Client: Which surface of the target, a bacterial polymer-forming cytoskeletal protein, does this antibody Fv cover? Here are the sequences.

Target: MKASPRTISIINKGCHLEGNFDFKGYLIVAGTLKGTLNADTVITEEGSTITATITSTFLTVAGAFRGEITTTDTLTLLKTSDVSACIRCGKLIIEEGCTVNGKICALPRRS

Starting design: VH: QVQLQQPGAELVKPGASVKLSCKASGYIFESSSIHWVKQRPGHGLEWIGEIKIEDGTTNYNEKIQKKATLTADKSSSTAFMQLSSLTSEDSAVYYCARSHILYQFDVWGAGTTVTVSS VL: DILLTQSPAILSVSPGERVSFSCRASQSIENQLHWYQQRTNGSPRLLIKYVTLSASGIPSRFSGSGSGTDFTLSINSVESEDIANYYCQQSYDDLLTFGSGTKLEIK

Here is the predicted structure of the unmutated complex.
Amino acid sequence: MKASPRTISIINKGCHLEGNFDFKGYLIVAGTLKGTLNADTVITEEGSTITATITSTFLTVAGAFRGEITTTDTLTLLKTSDVSACIRCGKLIIEEGCTVNGKICALPRRS
Amino acid sequence: QVQLQQPGAELVKPGASVKLSCKASGYIFESSSIHWVKQRPGHGLEWIGEIKIEDGTTNYNEKIQKKATLTADKSSSTAFMQLSSLTSEDSAVYYCARSHILYQFDVWGAGTTVTVSS
Amino acid sequence: DILLTQSPAILSVSPGERVSFSCRASQSIENQLHWYQQRTNGSPRLLIKYVTLSASGIPSRFSGSGSGTDFTLSINSVESEDIANYYCQQSYDDLLTFGSGTKLEIK
């Protein structure tokens, strides 16, 4: 099967953004982001810092996250992540070594 | 600590088949894809295909003659590539590499050198 | 399919010099260009992903730039351990392709 090209947005290291953000497709966050964030798939890099209410279909965290997470399909917390959040997700994958604190509620996984 | 282990060498006869292994460790194997890449001496890198470990879905390079069949065993965290009907043109180093979500080939095995003797 | 042309085939520089590697795509691939280092008898090592993002553990002397069809990998002060082949790779299309490579030599 041939996949369609996807839009990939990047917030680089050194960027400090605050506001309400809507991204189409995929977003990679290597910098600092504060506020609200909506995207289809979000990946945070080691060393990133996010303080936000995030809504996504997929989220993979390798950096620091504080706030609220609603991930309708899969939330993955990588071993370098440090998460303190109110979490709602369909599926939660936690790598050994990560730090997670807060409230976690599972959502039914979309098929 | 994230590693992909491959055997170092395979010596095979023309017309035979070989099954190459790629054993993953240090991460959640099911959350990734395993790709296979061919490198002949004096040539660059050629993508063969991928297998998505979670559901077993495969994608192959349609521009080359299919010689490879990709499989995986979740219980042993091992991906496999079977190469069939080998000729001298199949003598190469074969790498496995992990992709994790959007990240292409962030971890590579050391490669298996396949020598097809005539 | 998307052809990646790397030039020149060989770069020879002195230790401490700045070097740049060129990769040109046959069509726009937006930012979906990645760089790999392969030392003699070694496997490829991811250096730069998505044009500008350093992979984990990569020295800061490596950087990337470009967009669309023209991409550059730079080493701002070459060290002897940087002797290797360098490959670009695109992930814009389902058919993943690599450039032909550029060999870095130290005078």
């Amino acid at each position: 099967m041939k996949a369609s090209p996807r839009t990939i947005s990047i917030i680089n290291k050194g960027c400090h953004l605050e506001g309400n953000f809507d991204f189409k497709g995929y977003l990679i966050v290597a910098g600092t982001l504060k506020g609200t964030l909506n995207a289809d798939t979000v990946i945070t890099e080691e060393g990133s810092t996010i303080t936000a209410t995030i809504t996504s279909t997929f989220l993979t965290v390798a950096g620091a996250f504080r706030g609220e997470i609603t991930t309708t399909d899969t939330l993955t917390l990588l071993k370098t992540s440090d998460v303190s959040a109110c979490i709602r997700c369909g599926k939660l994958i936690i790598e050994e070594g990560c730090t997670v604190n807060g409230k976690i509620c599972a959502l039914p996984r979309r098929s | 600590q994230v590693q992909l282990q491959q055997p170092g060498a395979e010596l095979v006869k023309p017309g035979a088949s070989v099954k190459l292994s790629c054993k993953a460790s240090g991460y959640i194997f099911e959350s990734s894809s395993i790709h296979w890449v061919k490198q002949r001496p004096g040539h660059g890198l050629e993508w063969i295909g991928e297998i998505k470990i979670e559901d077993g879905t495969t994608n192959y390079n349609e521009k080359i003659q299919k010689k490879a069949t990709l499989t995986a065993d979740k219980s042993s965290s091992t991906a496999f590539m079977q190469l069939s009907s080998l000729t001298s043109e199949d003598s190469a180093v074969y790498y496995c590499a992990r992709s994790h979500i959007l990240y292409q080939f962030d971890v590579w095995g050391a490669g298996t050198t396949v020598t097809v003797s005539s | 399919d998307i052809l990646l042309t790397q030039s020149p085939a060989i770069l020879s520089v002195s230790p401490g010099e700045r070097v740049s590697f060129s990769c040109r795509a046959s069509q726009s691939i937006e930012n979906q260009l990645h760089w790999y280092q392969q030392r003699t008898n070694g496997s490829p090592r991811l250096l730069i992903k998505y044009v500008t993002l350093s992979a984990s553990g990569i020295p800061s002397r490596f950087s990337g730039s470009g967009s669309g069809t023209d991409f550059t990998l730079s080493i701002n002060s070459v060290e002897s351990e940087d002797i290797a082949n360098y490959y670009c790779q695109q992930s814009y299309d389902d058919l993943l392709t690599f450039g032909s490579g550029t060999k870095l030599e130290i005078k």

Consultant: It covers a row of strands rich in isoleucine, with charged residues around them. VL lies over I8, I10, I28 and the N-terminal tail, while VH reaches Y26, I28, I43, T60 and I93. Salt bridges join VL K49 to E45, VH E54 to K91 and VL D93 to K2. Numbering is sequential along each chain, and residues without VH or VL belong to the target. Every structure and outcome here comes from computation, with nothing measured in a lab.

Client: What does VH I28L + VL Q32H do? VH I28 rests on I93 and E95, and VL Q32 touches I8 and hydrogen-bonds to the R6 backbone.

Consultant: Predicted binding is improved, and this becomes the best design so far. VH L28 makes a backbone hydrogen bond to E95. VL H32 keeps both contacts and also leans on R6, perhaps helped by its flat ring. Either mutation could be responsible.

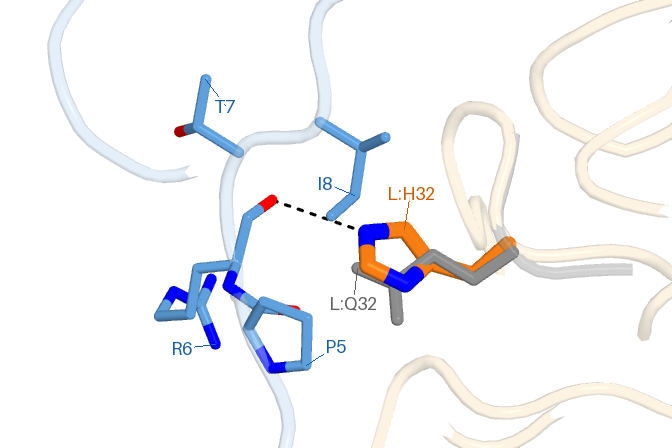
VL Q32H beside R6 and I8, with the old side chain gray, the new one orange and target residues blue. Only one of the repeated predictions is pictured each time, with dashes for its possible hydrogen bonds; only those that persist from model to model count as bonds in the text.

Client: And VH S31W + VL L53R on top of that? VH S31 grazes E95, while VL L53 lies against I10, N12 and I28.

Consultant: Predicted affinity is far lower, so both are dropped. No reliable binding arrangement emerges. A charge against two isoleucines could be costly, as could the bulky tryptophan.

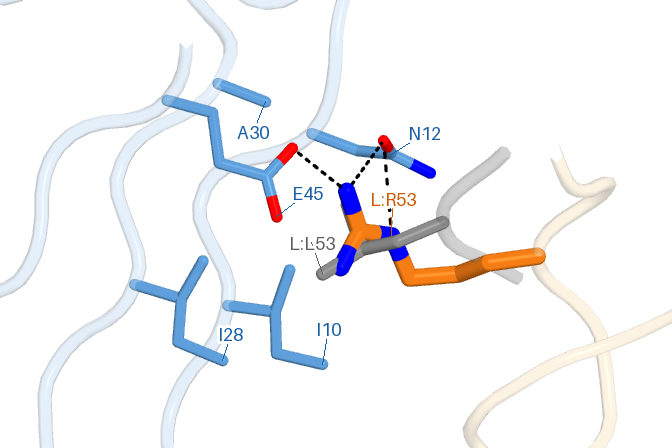
VL L53R with I10, N12 and I28.

Client: How about VL Y50R + VL S54T? VL Y50 covers I8, I10 and I28, and VL S54 just brushes K13.

Consultant: Predicted binding is greatly reduced, with no dependable model of the complex, and neither stays. Trading an aromatic ring for a charge on that hydrophobic patch is the likelier cause.

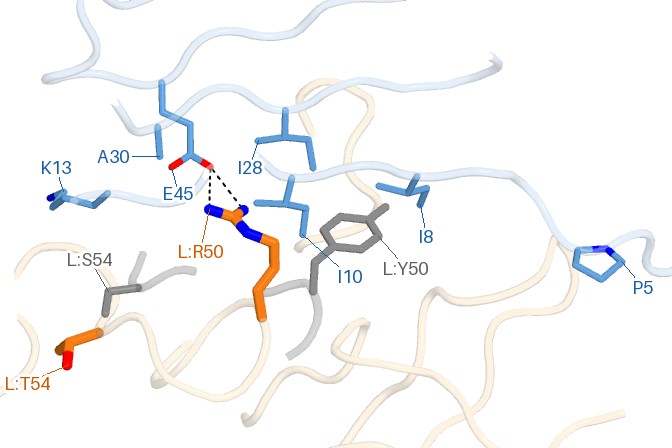
VL Y50R + VL S54T near I8, I10, K13 and I28.

Client: What about VH L28K + VL E30W? VH L28 has its backbone bond to E95, and VL E30 hardly reaches R6.

Consultant: The pair is expected to reduce affinity and is set aside. VH K28 lies on I93, without the backbone bond or a salt bridge to E95. VL W30 finds no stable partner, so probably nothing offsets the loss.

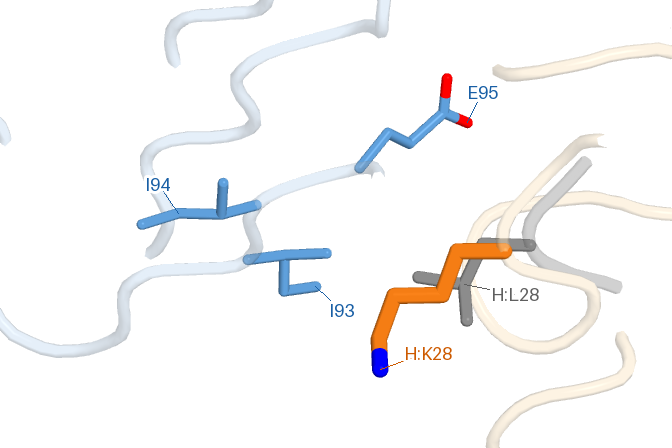
VH L28K with I93 and E95.

Client: Take VL L53Y + VL Y92F. VL L53 sits on I10, N12 and I28; VL Y92 has no persistent contact at this stage.

Consultant: Predicted affinity falls sharply, so the variant is discarded. VL F92 touches P5, but VL Y53 shifts to A30 and E45, and VL T52 loses a backbone bond to N12. The ring may be too large for the leucine's place.

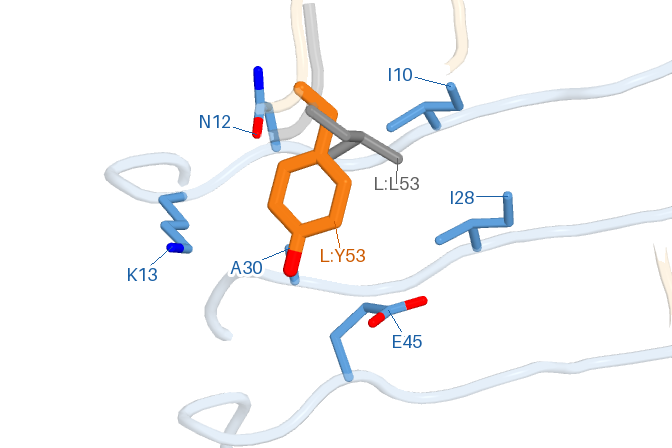
VL L53Y among I10, I28, A30 and E45.

Client: What happens with VH H100F + VL T52V? VH H100 skims L78, and VL T52 hydrogen-bonds to N12, including through the backbone.

Consultant: This is expected to enhance affinity, and both join the best design so far. VH F100 settles against L78, while VL V52 meets I10 and keeps the backbone bond. Some contacts fade, including the VH L28 bond to E95. Both mutations put nonpolar groups beside hydrophobic residues, which plausibly outweighs that.

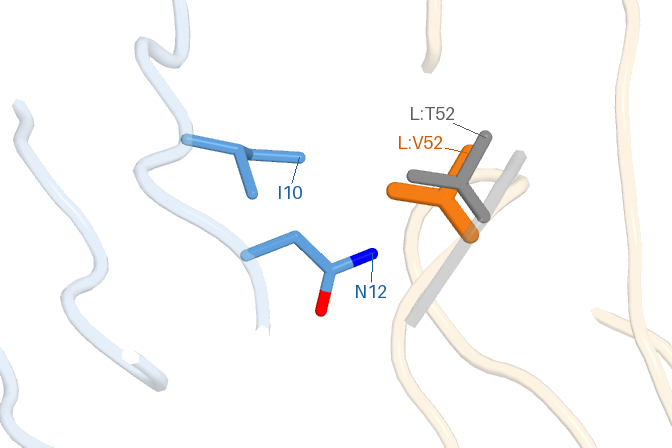
VL T52V beside I10 and N12.

Client: And VL K49N + VL Y50W? Framework residue VL K49 pairs with E45, and VL Y50 now covers I8 and I28.

Consultant: Predicted binding is reduced, so neither is kept. VL W50 covers the same isoleucines, but the shorter, neutral VL N49 loses hold of the target. The missing salt bridge is the likely cost.

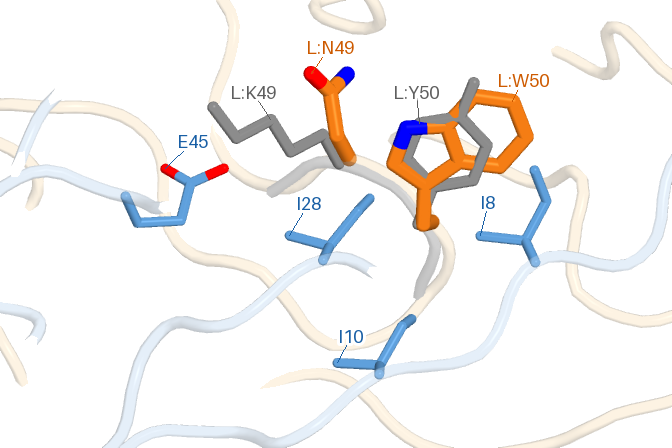
VL K49N + VL Y50W with I8, I28 and E45.

Client: Consider VH I101T + VH L102W + VL N31F. VH I101 contacts I43 and T60, VH L102 nestles among Y26, I28 and I43, and VL N31 hydrogen-bonds to the I8 backbone.

Consultant: Predicted affinity is much lower, and all three are dropped. VH W102 spreads onto I8 and T41, but VH T101 scarcely reaches I43, and VL F31 touches I8 without a side chain able to hydrogen-bond. Backbone bonds to K79 and N12 also vanish, suggesting that the added bulk unsettles the fit.

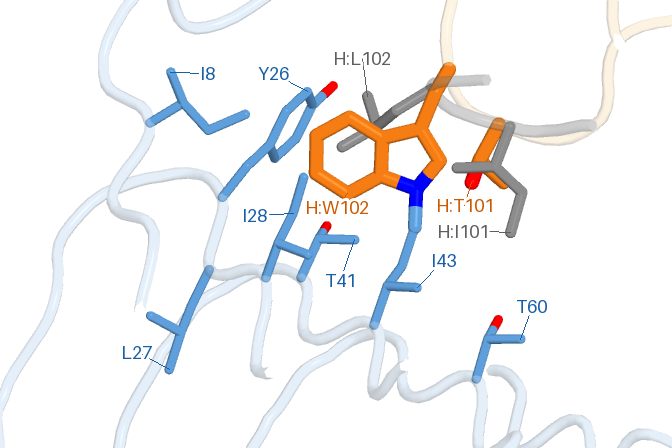
VH I101T + VH L102W with Y26, I28, I43 and T60.

Client: What of VH I101P + VL L53I? VH I101 lies on I43 and T60, and VL L53 on I10 and I28.

Consultant: Predicted binding is essentially unchanged, so the best design so far stands. VH P101 retains I43, and VL I53 keeps both isoleucines and adds E45. An aliphatic side chain of the same size seems to fill the leucine's role.

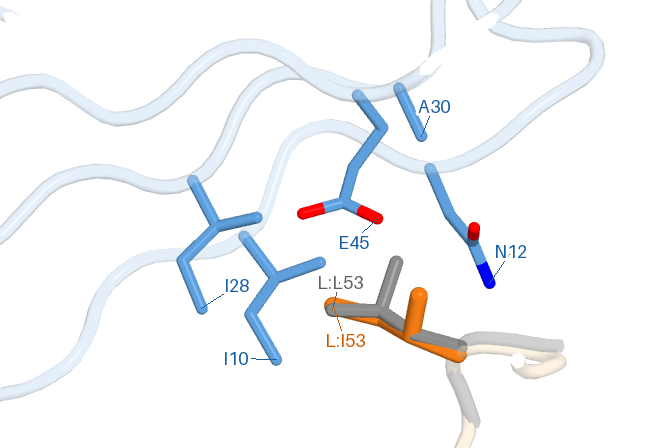
VL L53I with I10, I28 and E45.

Client: How does VH L28A + VL L95P fare? VH L28 now rests on I93 and E95, while VL L95 has no lasting contact.

Consultant: It is expected to reduce affinity and is left behind. VH A28 only grazes E95, and backbone bonds to K79 and N12 disappear. Alanine is probably too small, though VL P95, still off the target, might alter its loop.

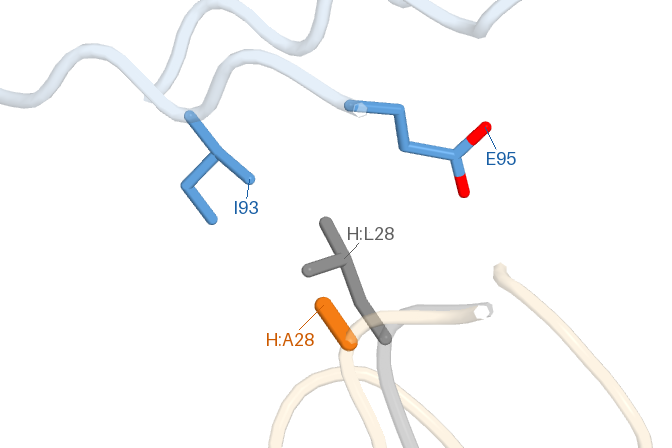
VH L28A near I93 and E95.

Client: And VH Y103P + VL H32Q? VH Y103 now just brushes E45, and VL H32 touches I8 and bonds to the R6 backbone.

Consultant: Predicted affinity is about the same, and neither is adopted. VH P103 makes no regular contact, and VL Q32 keeps only I8. Gains nearby, such as VL Y50 on I10, may compensate, so neither original side chain looks essential.

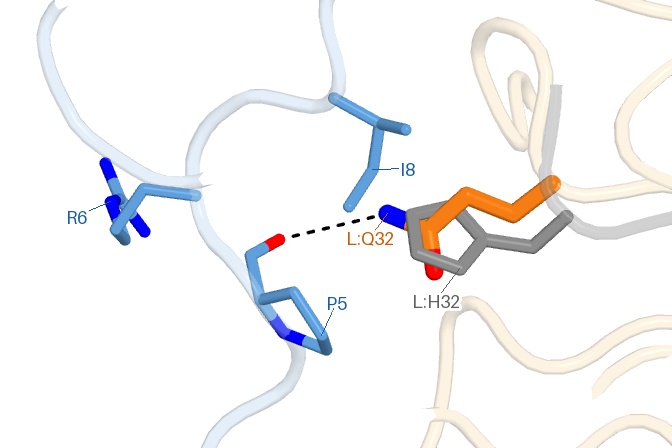
VL H32Q beside R6 and I8.

Client: What comes of VL L53T + VL Y92F? VL L53 covers I10 and I28, and VL Y92 now touches P5.

Consultant: Predicted binding is strongly reduced, so both go. VL F92 keeps P5, whereas VL T53 only skims I10 and N12. Threonine is probably too short and polar for this patch, although the lost tyrosine hydroxyl could contribute.

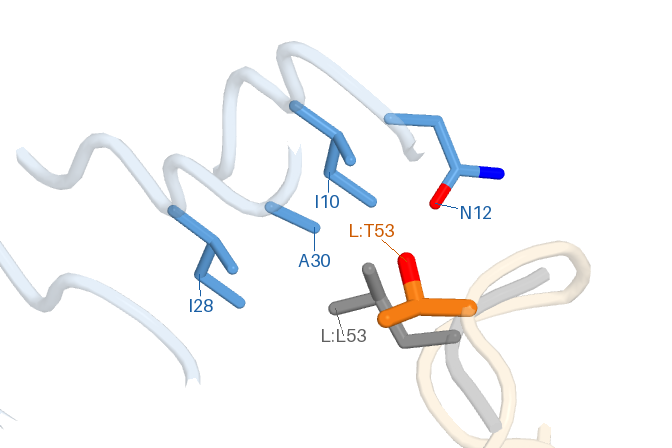
VL L53T with I10, N12 and I28.

Client: What about VH F100L + VL L53N? VH F100 leans on L78, and VL L53 on I10 and I28.

Consultant: Here predicted affinity is far lower, and neither is retained. VH L100 loses L78. VL N53 keeps I10 and hydrogen-bonds to N12 and E45, but leaves I28. Exposed hydrogen bonds compete with water and may not repay lost hydrophobic contact.

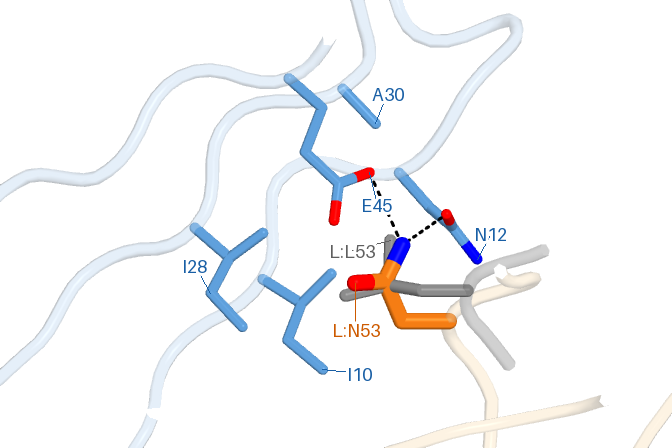
VL L53N among I10, N12, I28 and E45.

Client: And VH S31L + VH S32Y + VH I101P? VH S31 grazes I93, VH S32 has no stable contact, and VH I101 sits on I43 and T60.

Consultant: Predicted affinity is higher, and all three enter the best design so far. VH L31 covers T76 and I93, VH Y32 brushes L78 and E95, and VH P101 holds I43. VH F100 gains T76, and VH L28 regains its E95 bond. The proline appeared earlier in a neutral variant, so the larger CDR-H1 side chains are the likelier source.

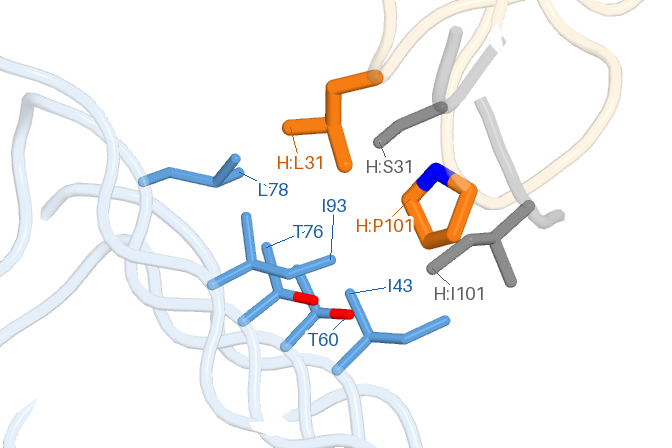
VH S31L + VH I101P with I43, T60, T76 and I93.

Client: Take VH G26W + VH L31I + VH P101Y. VH G26 has a backbone bond to K79, VH L31 spans T76 and I93, and VH P101 touches I43.

Consultant: Predicted binding is reduced, so these are set aside. VH W26 and VH Y101 preserve those contacts, but VH I31 keeps only I93, and VH F100 moves from T76 to T60. Uncovering T76 may explain the decline.

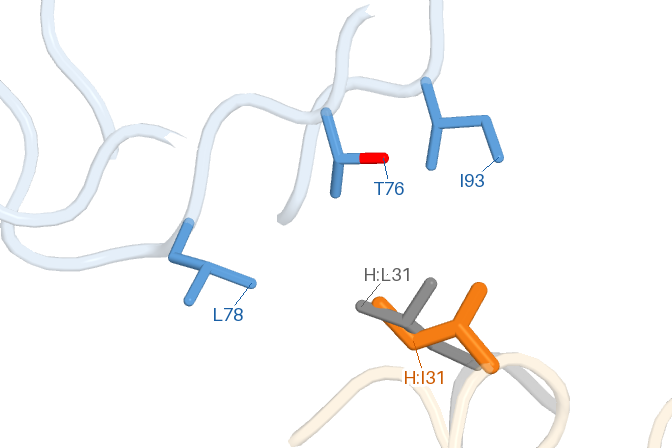
VH L31I near T76 and I93.

Client: How about VH L28F + VH L31V + VL L53F? VH L28 holds E95, VH L31 covers T76 and I93, and VL L53 lies on I10 and I28.

Consultant: The combination is expected to reduce affinity greatly and is dropped. VH F28 moves to I93, VH V31 barely reaches its partners, and VL F53 trades I28 for N12 and A30. Hydrogen bonds to I8 and N12 are lost. All three remain hydrophobic, so shape is the likely problem.

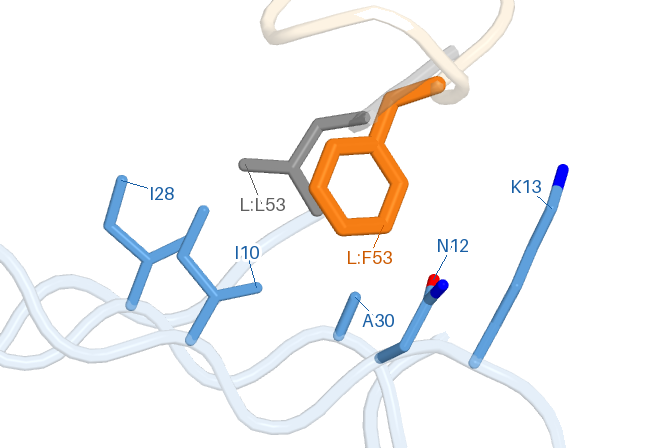
VL L53F with I10, N12, I28 and A30.

Client: Which design comes out best overall?

Consultant: The one carrying VH I28L + VH S31L + VH S32Y + VH H100F + VH I101P + VL Q32H + VL T52V. Its predicted binding is greatly improved over the start, and its interface is modelled with confidence.

Final design: VH: QVQLQQPGAELVKPGASVKLSCKASGYLFELYSIHWVKQRPGHGLEWIGEIKIEDGTTNYNEKIQKKATLTADKSSSTAFMQLSSLTSEDSAVYYCARSFPLYQFDVWGAGTTVTVSS VL: DILLTQSPAILSVSPGERVSFSCRASQSIENHLHWYQQRTNGSPRLLIKYVVLSASGIPSRFSGSGSGTDFTLSINSVESEDIANYYCQQSYDDLLTFGSGTKLEIK

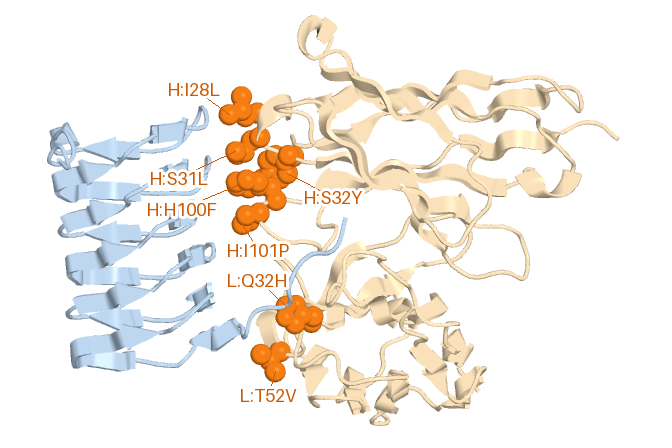
The final complex, with the target pale blue, the binder pale orange and side chains that differ from the start as orange spheres.

Client: So what does this target want from a binder?

Consultant: The predictions favor well-fitted hydrophobic cover, though no mutation is tested alone. Over I8, I10 and I28, they favor an aromatic at VL 50, valine at VL 52 and leucine or isoleucine at VL 53. Around T76, L78, I93 and E95, they favor leucines at VH 28 and VH 31 and phenylalanine at VH 100. Proline or isoleucine at VH 101 and leucine at VH 102 suit the I43 area.

The favored design also keeps its polar anchors: VL K49 with E45, VH E54 with K91, and VL N31 with the I8 backbone. The predictions argue against placing charge on the isoleucine patch, shortening the CDR-H1 leucines, or putting polar or aromatic side chains at VL 53.